The surface this antibody Fv covered, on cobalt-precorrin 5A hydrolase/precorrin-3B C17-methyltransferase, ran across helices and loops to a strand, mixing hydrophobic patches with charged side chains.

Here is the target: MTGITFDNSRRHVLGLGCERGTPPDEVMALAAEVLSLGGLVPDELAAIASIDGRAGEPAIVEAARHFGVPLLFFSAARLEEETPRLKNPSDIVFSQVGCHGVAESAALAVCGCNAELAVPKIKSAHATAAIARMRLQKE

And here is the starting design: VH: QVQLVQSGAEVKKPGASVKVSCKGSGYTFIAYFLHWVRQAPGQRLEWIGEIMPQARITKYNQKFKGRVTLTVDISASTAYMELSSLRSEDTAVYYCARGGRFASAGIWGQGTLVTVSS VL: DVVMTQSPLSLPVTPGEPASISCRSSQSLLDIFGINNLNWYLQKPGQSPQLLIYGASKRASGVPDRFSGSGSGTDFTLKISRVEAEDVGVYYCMQSREYPYTFGQGTKVEIK

The two are predicted to dock like this:
């Protein structure tokens, strides 16, 4: 478990990917776009996730600071485990980082097996975003 | 429960440095920003800066640039604020606070009084 | 730096009365997500600040519903519908839209 608390009002995870040096404003604009596509308000985010190679990337860190949610990073190997569930796998991403997706995979990885993609990957010039949703189970 | 526990009060002379610690417990330390804020006697709160522990990415209020350094020891779940070249106007209570929604801060340390006097 | 201006700076109240505190910013605090990056804190005597309101209007966990925030852009208001003895202290607004984050002067609320 990632230690993330999910409930009916807070069950979405924003997955982000970007090239090194991507302007923070580009990632923030993409985050706004992906939330709008999902019909979501920012307060509905429970976490942000990305690949561990971007743990020091200002654009990713700035997004997490703004939303004020936990920021989680996963290895390429862990993200590759999510590949069967991706809507937008990429051989180019695989050749560069060792997994077929970052944004979709990271969002799914936080939510675990009871997750679905709420918004499949969208992209900007240098960044990607996706949203996963935790399916909440009754007792 | 989420807690931030700060080091004890300090008395320093002008020109010295002080290093205040802030130990976090009850949450995933590396996943949240920490802010530092101070309050001189009778004055408003003043933001000093922030650090993201995992990335060690910092932002500083330009007022303090060159005199403040924010660091972390992840294995100890502890953040530090060091302020150098102390002056009497640096006398204040120094707080750490865990960042939350839209850069608000819902969890605060108890504060550390730093007194700078000759 | 974004200048935050509160009024009044001193607000004596009788328990059970409403209270209202104004905060104005020198720049709009509205972001591209539609969130106003304006927060309200209460600092009770001898205590650390505590968060009351974030995003201009959202109550922090555990904050009684007698506290409410409103406003957008550059003009914001904190209301206490019925002041209680435990509400005395200094209230600060804070903007988190632009670095450096900045606070208002504070409004001291006292029972009279």
């Amino acid at each position: 478990m990632t230690g993330i608390t999910f409930d009916n009002s807070r069950r979405h995870v924003l997955g982000l990917g970007c090239e090194r040096g991507t302007p923070p404003d580009e990632v923030m604009a993409l985050a706004a776009e992906v939330l709008s596509l999902g019909g979501l308000v920012p307060d509905e985010l429970a976490a942000i996730a990305s690949i561990d190679g971007r743990a020091g990337e200002p654009a990713i860190v700035e997004a997490a600071r703004h939303f004020g949610v936990p920021l989680l990073f996963f290895s390429a190997a862990r993200l590759e485990e999510e590949t069967p569930r991706l809507k937008n796998p990429s051989d180019i991403v695989f050749s560069q980082v060792g997994c077929h997706g970052v944004a979709e995979s990271a969002a799914l990885a936080v939510c675990g097996c009871n997750a679905e993609l709420a918004v499949p990957k969208i992209k900007s010039a240098h960044a990607t975003a996706a949203i996963a949703r935790m399916r909440l189970q009754k007792e | 429960q989420v807690q931030l526990v700060q080091s004890g009060a300090e008395v320093k002379k002008p020109g010295a440095s002080v290093k205040v610690s802030c130990k976090g417990s009850g949450y995933t330390f590396i996943a949240y920003f920490l802010h530092w804020v101070r309050q001189a006697p009778g004055q408003r709160l003043e933001w000093i800066g922030e650090i993201m522990p995992q990335a060690r990415i910092t932002k500083y209020n330009q007022k303090f640039k060159g005199r403040v350094t924010l660091t972390v020891d992840i294995s100890a779940s502890t953040a530090y604020m060091e302020l150098s070249s102390l002056r009497s106007e640096d006398t204040a209570v120094y707080y750490c606070a865990r960042g939350g929604r839209f850069a608000s801060a819902g969890i605060w340390g108890q504060g550390t009084l730093v007194t700078v006097s000759s | 730096d974004v200048v935050m201006t509160q009024s009044p700076l001193s607000l004596p109240v009788t328990p059970g009365e409403p209270a209202s505190i104004s905060c104005r910013s020198s720049q709009s605090l509205l972001d591209i997500f539609g969130i106003n990056n304006l927060n309200w804190y209460l600092q009770k005597p001898g205590q650390s600040p505590q968060l009351l309101i974030y995003g201009a209007s959202k109550r922090a966990s555990g904050v009684p519903d007698r506290f409410s925030g409103s406003g957008s852009g550059t003009d914001f208001t904190l209301k206490i519908s019925r002041v209680e003895a435990e509400d005395v202290g200094v209230y600060y607004c804070m903007q988190s839209r632009e670095y450096p984050y900045t606070f208002g002067q504070g409004t001291k609320v006292e029972i009279k």

Every structure and outcome here was computed, and none has experimental backing. Numbering is sequential along each chain; I'll mark the binder's residues heavy or light, and unmarked ones are the target's.

## Design 1

With heavy alanine 55 to leucine, light phenylalanine 33 to glutamate and light tyrosine 101 to tryptophan included, the binder was predicted to fall far below the start. No reliable pose emerged. Light Phe33 had nestled among Met28, Leu35, Pro42 and Phe67, a greasy patch that probably disfavored a charge.

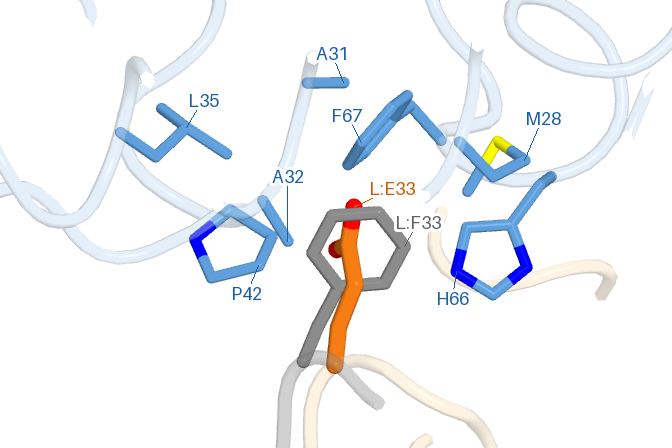
Light phenylalanine 33 (gray) to glutamate (orange), with the target's Met28, Leu35 and Phe67 in blue. Dashes in these pictures mark polar contacts in a single prediction; the description keeps to bonds found in a majority of the models.

## Design 2

Incorporating heavy arginine 101 to asparagine, heavy alanine 103 to glycine and light tyrosine 101 to phenylalanine left predicted affinity about the same. Heavy Arg101's salt bridge to Asp43 and light Tyr101's hydrogen bond to Arg65 vanished, suggesting neither was essential. The start remained the running best.

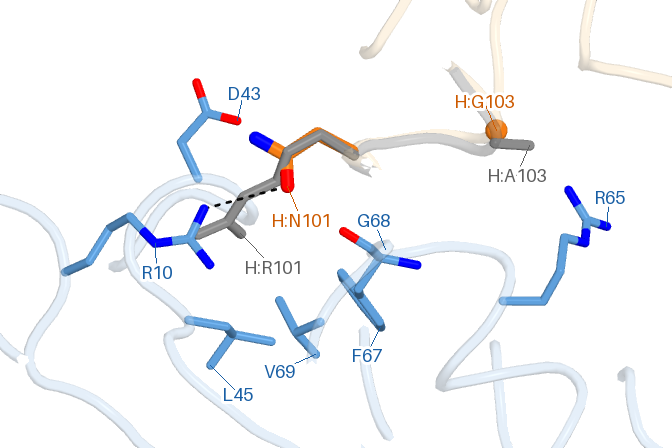
Heavy arginine 101 to asparagine and alanine 103 to glycine, near Asp43 and Arg65.

## Design 3

In this binder, heavy alanine 31 to phenylalanine with light phenylalanine 33 to aspartate sharply reduced modelled binding. The binder could not be placed confidently. Another charge facing the hydrophobic patch was one suspect; another was bulk where heavy Ala31 had rested against Pro70.

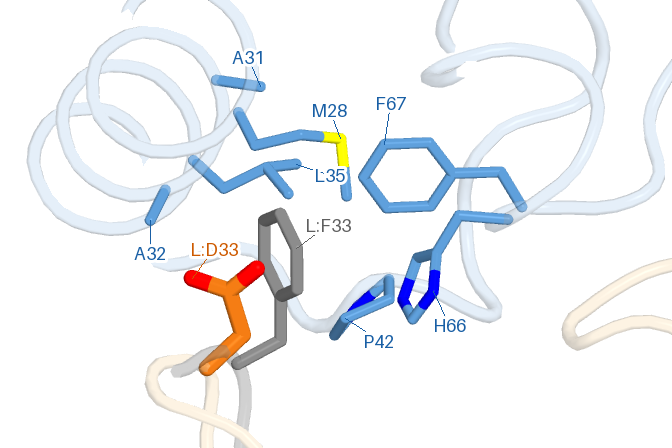
Light phenylalanine 33 to aspartate, overlaid on the earlier pose beside Met28 and Phe67.

## Design 4

Carrying heavy arginine 101 to histidine, heavy phenylalanine 102 to histidine and light tyrosine 101 to phenylalanine, the binder was expected to underperform the running best. The histidines hydrogen-bonded to Arg10 and Asp43, perhaps too little return for the lost salt bridge and the packing against Pro42 and Phe67.

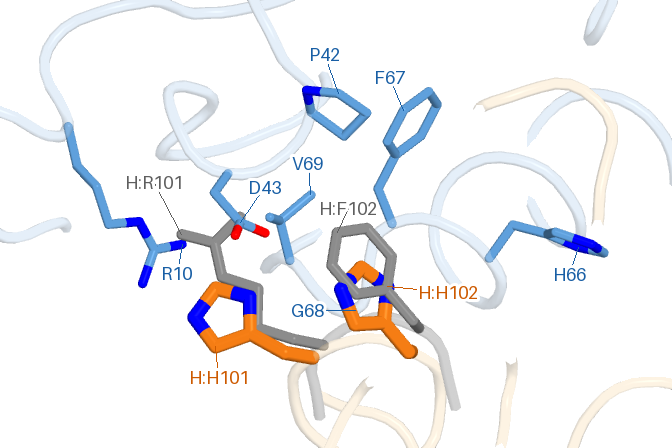
Heavy arginine 101 and phenylalanine 102, each to histidine, near Arg10 and Asp43.

## Design 5

Introducing light aspartate 31 to glutamate and light phenylalanine 33 to tyrosine greatly reduced predicted affinity. Light Glu31 kept the hydrogen bond to His66 but lost its packing there. The tyrosine bonded to His66's backbone while giving up the target's Ala31, Ala32 and Leu35.

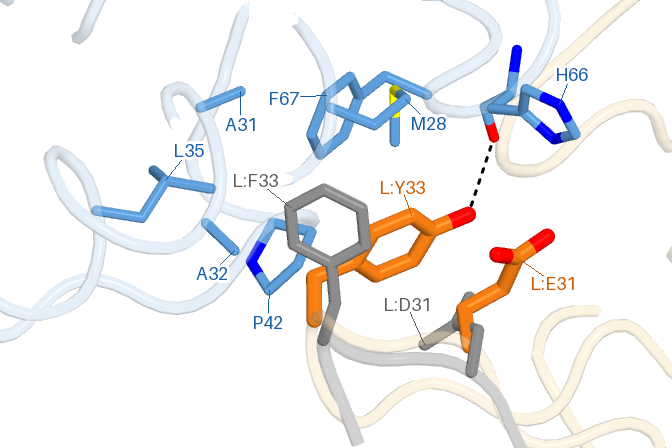
Light aspartate 31 to glutamate and phenylalanine 33 to tyrosine, near Met28 and His66.

## Design 6

Here, heavy glycine 99 to asparagine with light tyrosine 99 to leucine boosted computed binding. In the third heavy loop, glycine had made no steady contact, whereas asparagine hydrogen-bonded to Arg65's backbone. That may have outweighed losing the tyrosine's hold on Arg65, which leucine only grazed. Both changes were carried forward.

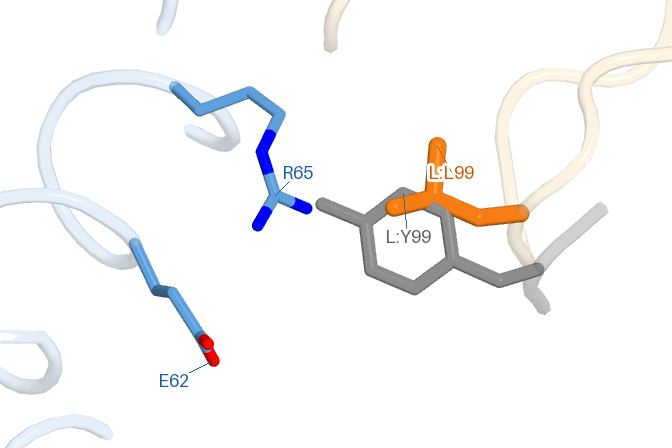
Light tyrosine 99 to leucine, near Glu62 and Arg65.

## Design 7

With heavy phenylalanine 102 to leucine and heavy alanine 103 to serine, the binder was predicted to track the running best closely. Leucine still lay against Pro42 and Asp43, so the ring seemed dispensable, and serine hardly reached the target. Neither was kept.

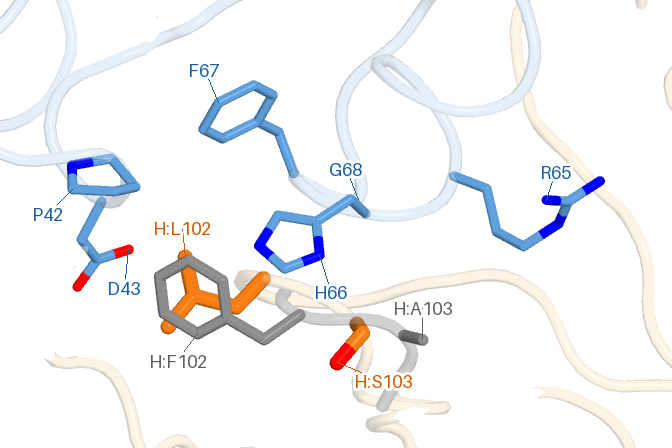
Heavy phenylalanine 102 to leucine and alanine 103 to serine, near Pro42 and His66.

## Design 8

Incorporating heavy arginine 101 to tyrosine, heavy phenylalanine 102 to valine and light phenylalanine 33 to histidine lowered predicted affinity. The salt bridge to Asp43 disappeared, and valine kept only a backbone bond to His66. The more polar light His33 touched just Met28 and Ala29, leaving much of the hydrophobic patch.

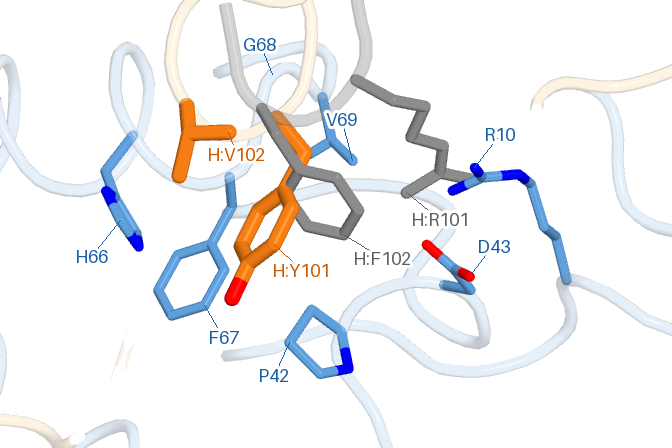
Heavy arginine 101 to tyrosine and phenylalanine 102 to valine, near Asp43 and His66.

## Design 9

In this binder, heavy methionine 52 to phenylalanine with heavy phenylalanine 102 to glycine improved modelled binding. Methionine had touched Val61 and Leu71; the new ring met Leu71 and Phe73, plausibly a better match for that hydrophobic strand. Glycine surrendered the packing against Pro42 and Asp43. This became the running best.

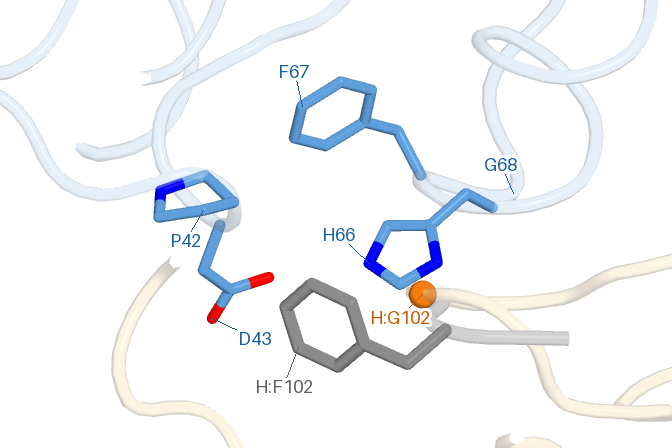
Heavy phenylalanine 102 to glycine, near Pro42, Asp43 and Phe67.

## Design 10

As long as heavy glutamate 50 to tryptophan and light phenylalanine 33 to tryptophan were included, the binder was expected to trail the running best. Heavy Trp50 touched Arg65 but could not replace glutamate's salt bridge. Light Trp33 reached only Met28 and His66, perhaps too bulky to settle in.

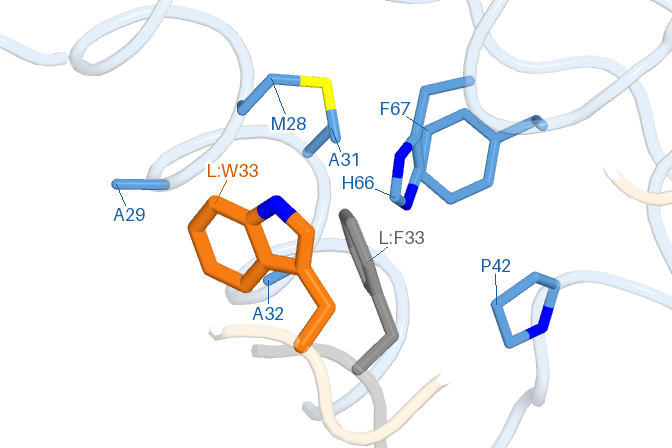
Light phenylalanine 33 to tryptophan, near Met28 and His66.

## Design 11

Adding light aspartate 31 to glutamate and light phenylalanine 33 to tyrosine scarcely altered predicted affinity, and neither was kept. You saw this pair fare much worse earlier. Tyrosine now also packed against His66, but it still missed Leu35, and the contacts didn't clearly explain the difference.

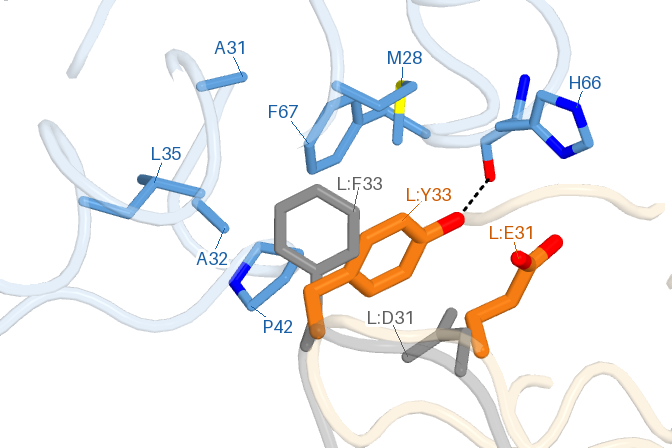
Light aspartate 31 to glutamate and phenylalanine 33 to tyrosine, near Leu35 and His66.

## Design 12

Here, heavy alanine 31 to leucine with heavy phenylalanine 52 to methionine reduced computed binding. Leucine kept the backbone bond to Leu71 but shifted from Pro70 to Leu72. Methionine still reached Leu71 and Phe73, so any cost there may have come from replacing a rigid ring with a flexible chain.

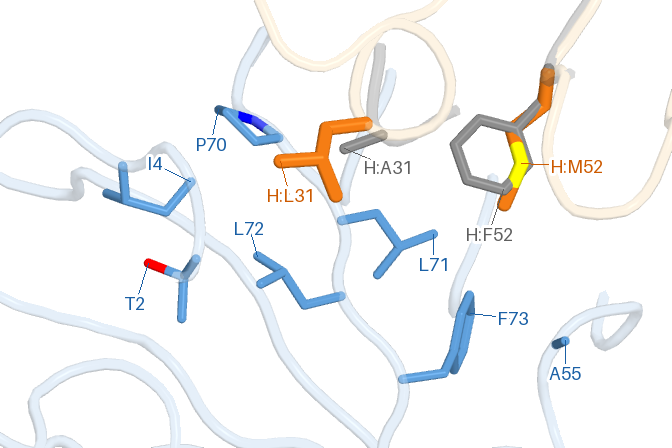
Heavy alanine 31 to leucine and phenylalanine 52 to methionine, along Pro70 through Phe73.

## Design 13

With heavy arginine 101 to asparagine, heavy glycine 102 to leucine and light leucine 99 to valine, the binder was predicted to underperform the running best. Heavy Leu102 regained packing against Pro42 and Asp43. That apparently failed to offset the lost salt bridge to Asp43 and the shorter valine's retreat from Arg65.

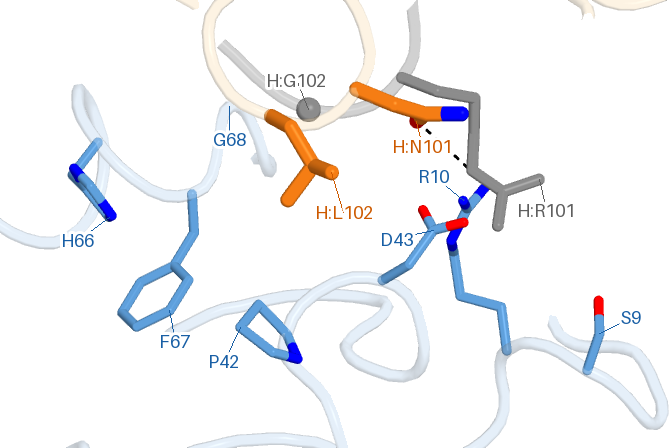
Heavy arginine 101 to asparagine and glycine 102 to leucine, near Arg10 and Asp43.

## Design 14

Incorporating heavy phenylalanine 33 to leucine, heavy alanine 55 to serine and heavy alanine 103 to glycine boosted predicted affinity. Leucine held Val61 and Arg65 while releasing Ala64. Both alanines had only skimmed the target; now serine hydrogen-bonded to the backbone of the target's Ala55, and glycine to those of Arg65 and His66. Perhaps glycine let its loop approach more closely. All three were carried forward.

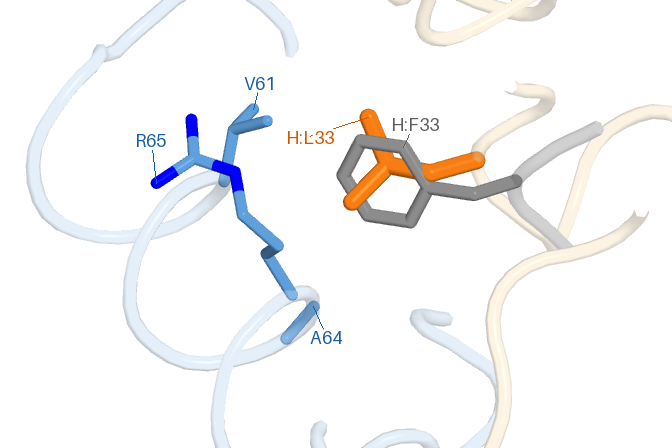
Heavy phenylalanine 33 to leucine, near Val61, Ala64 and Arg65.

## Design 15

In this binder, heavy serine 55 to phenylalanine with light tyrosine 101 to phenylalanine weakened modelled binding. The new rings added packing against Phe73 and Arg65, respectively. But serine's hydrogen bond was gone, as was heavy Gly103's to His66, which suggests a poor trade.

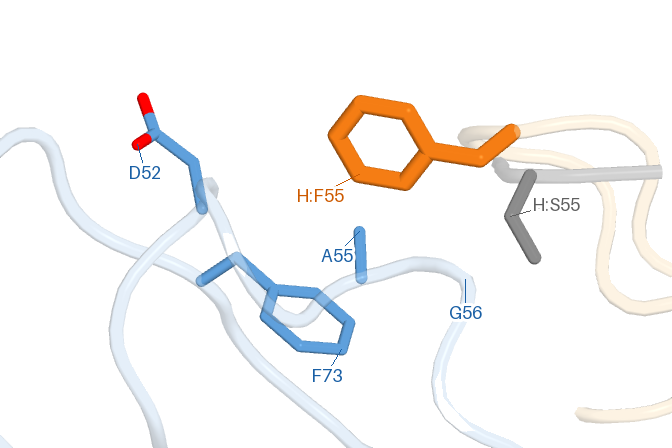
Heavy serine 55 to phenylalanine, near the target's Ala55 and Phe73.

## Design 16

Carrying heavy alanine 31 to serine and heavy glycine 102 to asparagine, the binder was expected to roughly match the running best. Both positions retained their backbone bonds, to Leu71 and His66, and the small serine still fitted against Pro70. Neither change was kept.

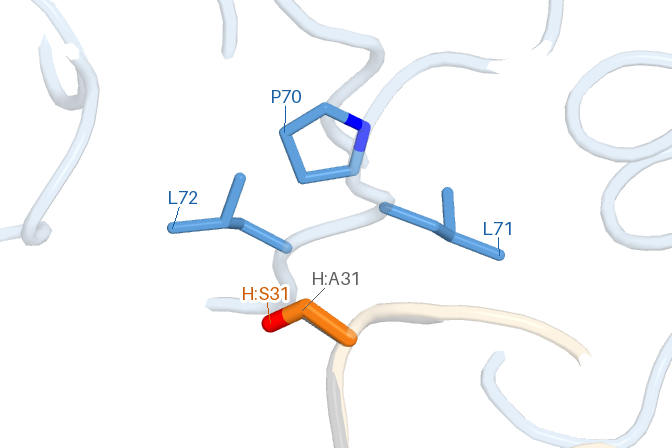
Heavy alanine 31 to serine, near Pro70 and Leu71.

## What this surface asked for

The overall best was design 14, which included the changes from designs 6 and 9. Its interface was modelled confidently, and it was predicted to bind far better than the start.

Here is its sequence: VH: QVQLVQSGAEVKKPGASVKVSCKGSGYTFIAYLLHWVRQAPGQRLEWIGEIFPQSRITKYNQKFKGRVTLTVDISASTAYMELSSLRSEDTAVYYCARNGRGGSAGIWGQGTLVTVSS VL: DVVMTQSPLSLPVTPGEPASISCRSSQSLLDIFGINNLNWYLQKPGQSPQLLIYGASKRASGVPDRFSGSGSGTDFTLKISRVEAEDVGVYYCMQSRELPYTFGQGTKVEIK

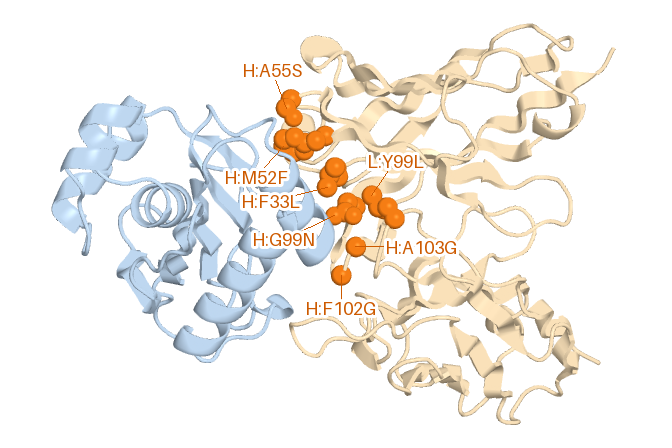
The whole final complex, target pale blue and binder pale orange, with side chains that differ from the start as orange spheres.

Because changes always came in groups, these lessons remain inferences. The predictions favored phenylalanine at light 33 for the patch around Met28, Leu35 and Phe67. Along the strand, they favored a small residue at heavy 31 and phenylalanine at heavy 52.

Around Arg65, they favored heavy Glu50 as a charge partner, with leucines at heavy 33 and light 99 for packing. Heavy Ser55, heavy Asn99 and glycines at heavy 102 and 103 supplied hydrogen bonds to the target's backbone. Heavy Arg101 paired with Asp43, although one design did about as well without it.

Above all, the predictions argued against an acid at light 33. Designs with histidine or tryptophan there also lost ground, and tyrosine's fate depended on its background. Elsewhere, they favored keeping the polar bonds at heavy 50 and 55 over trading them for large rings.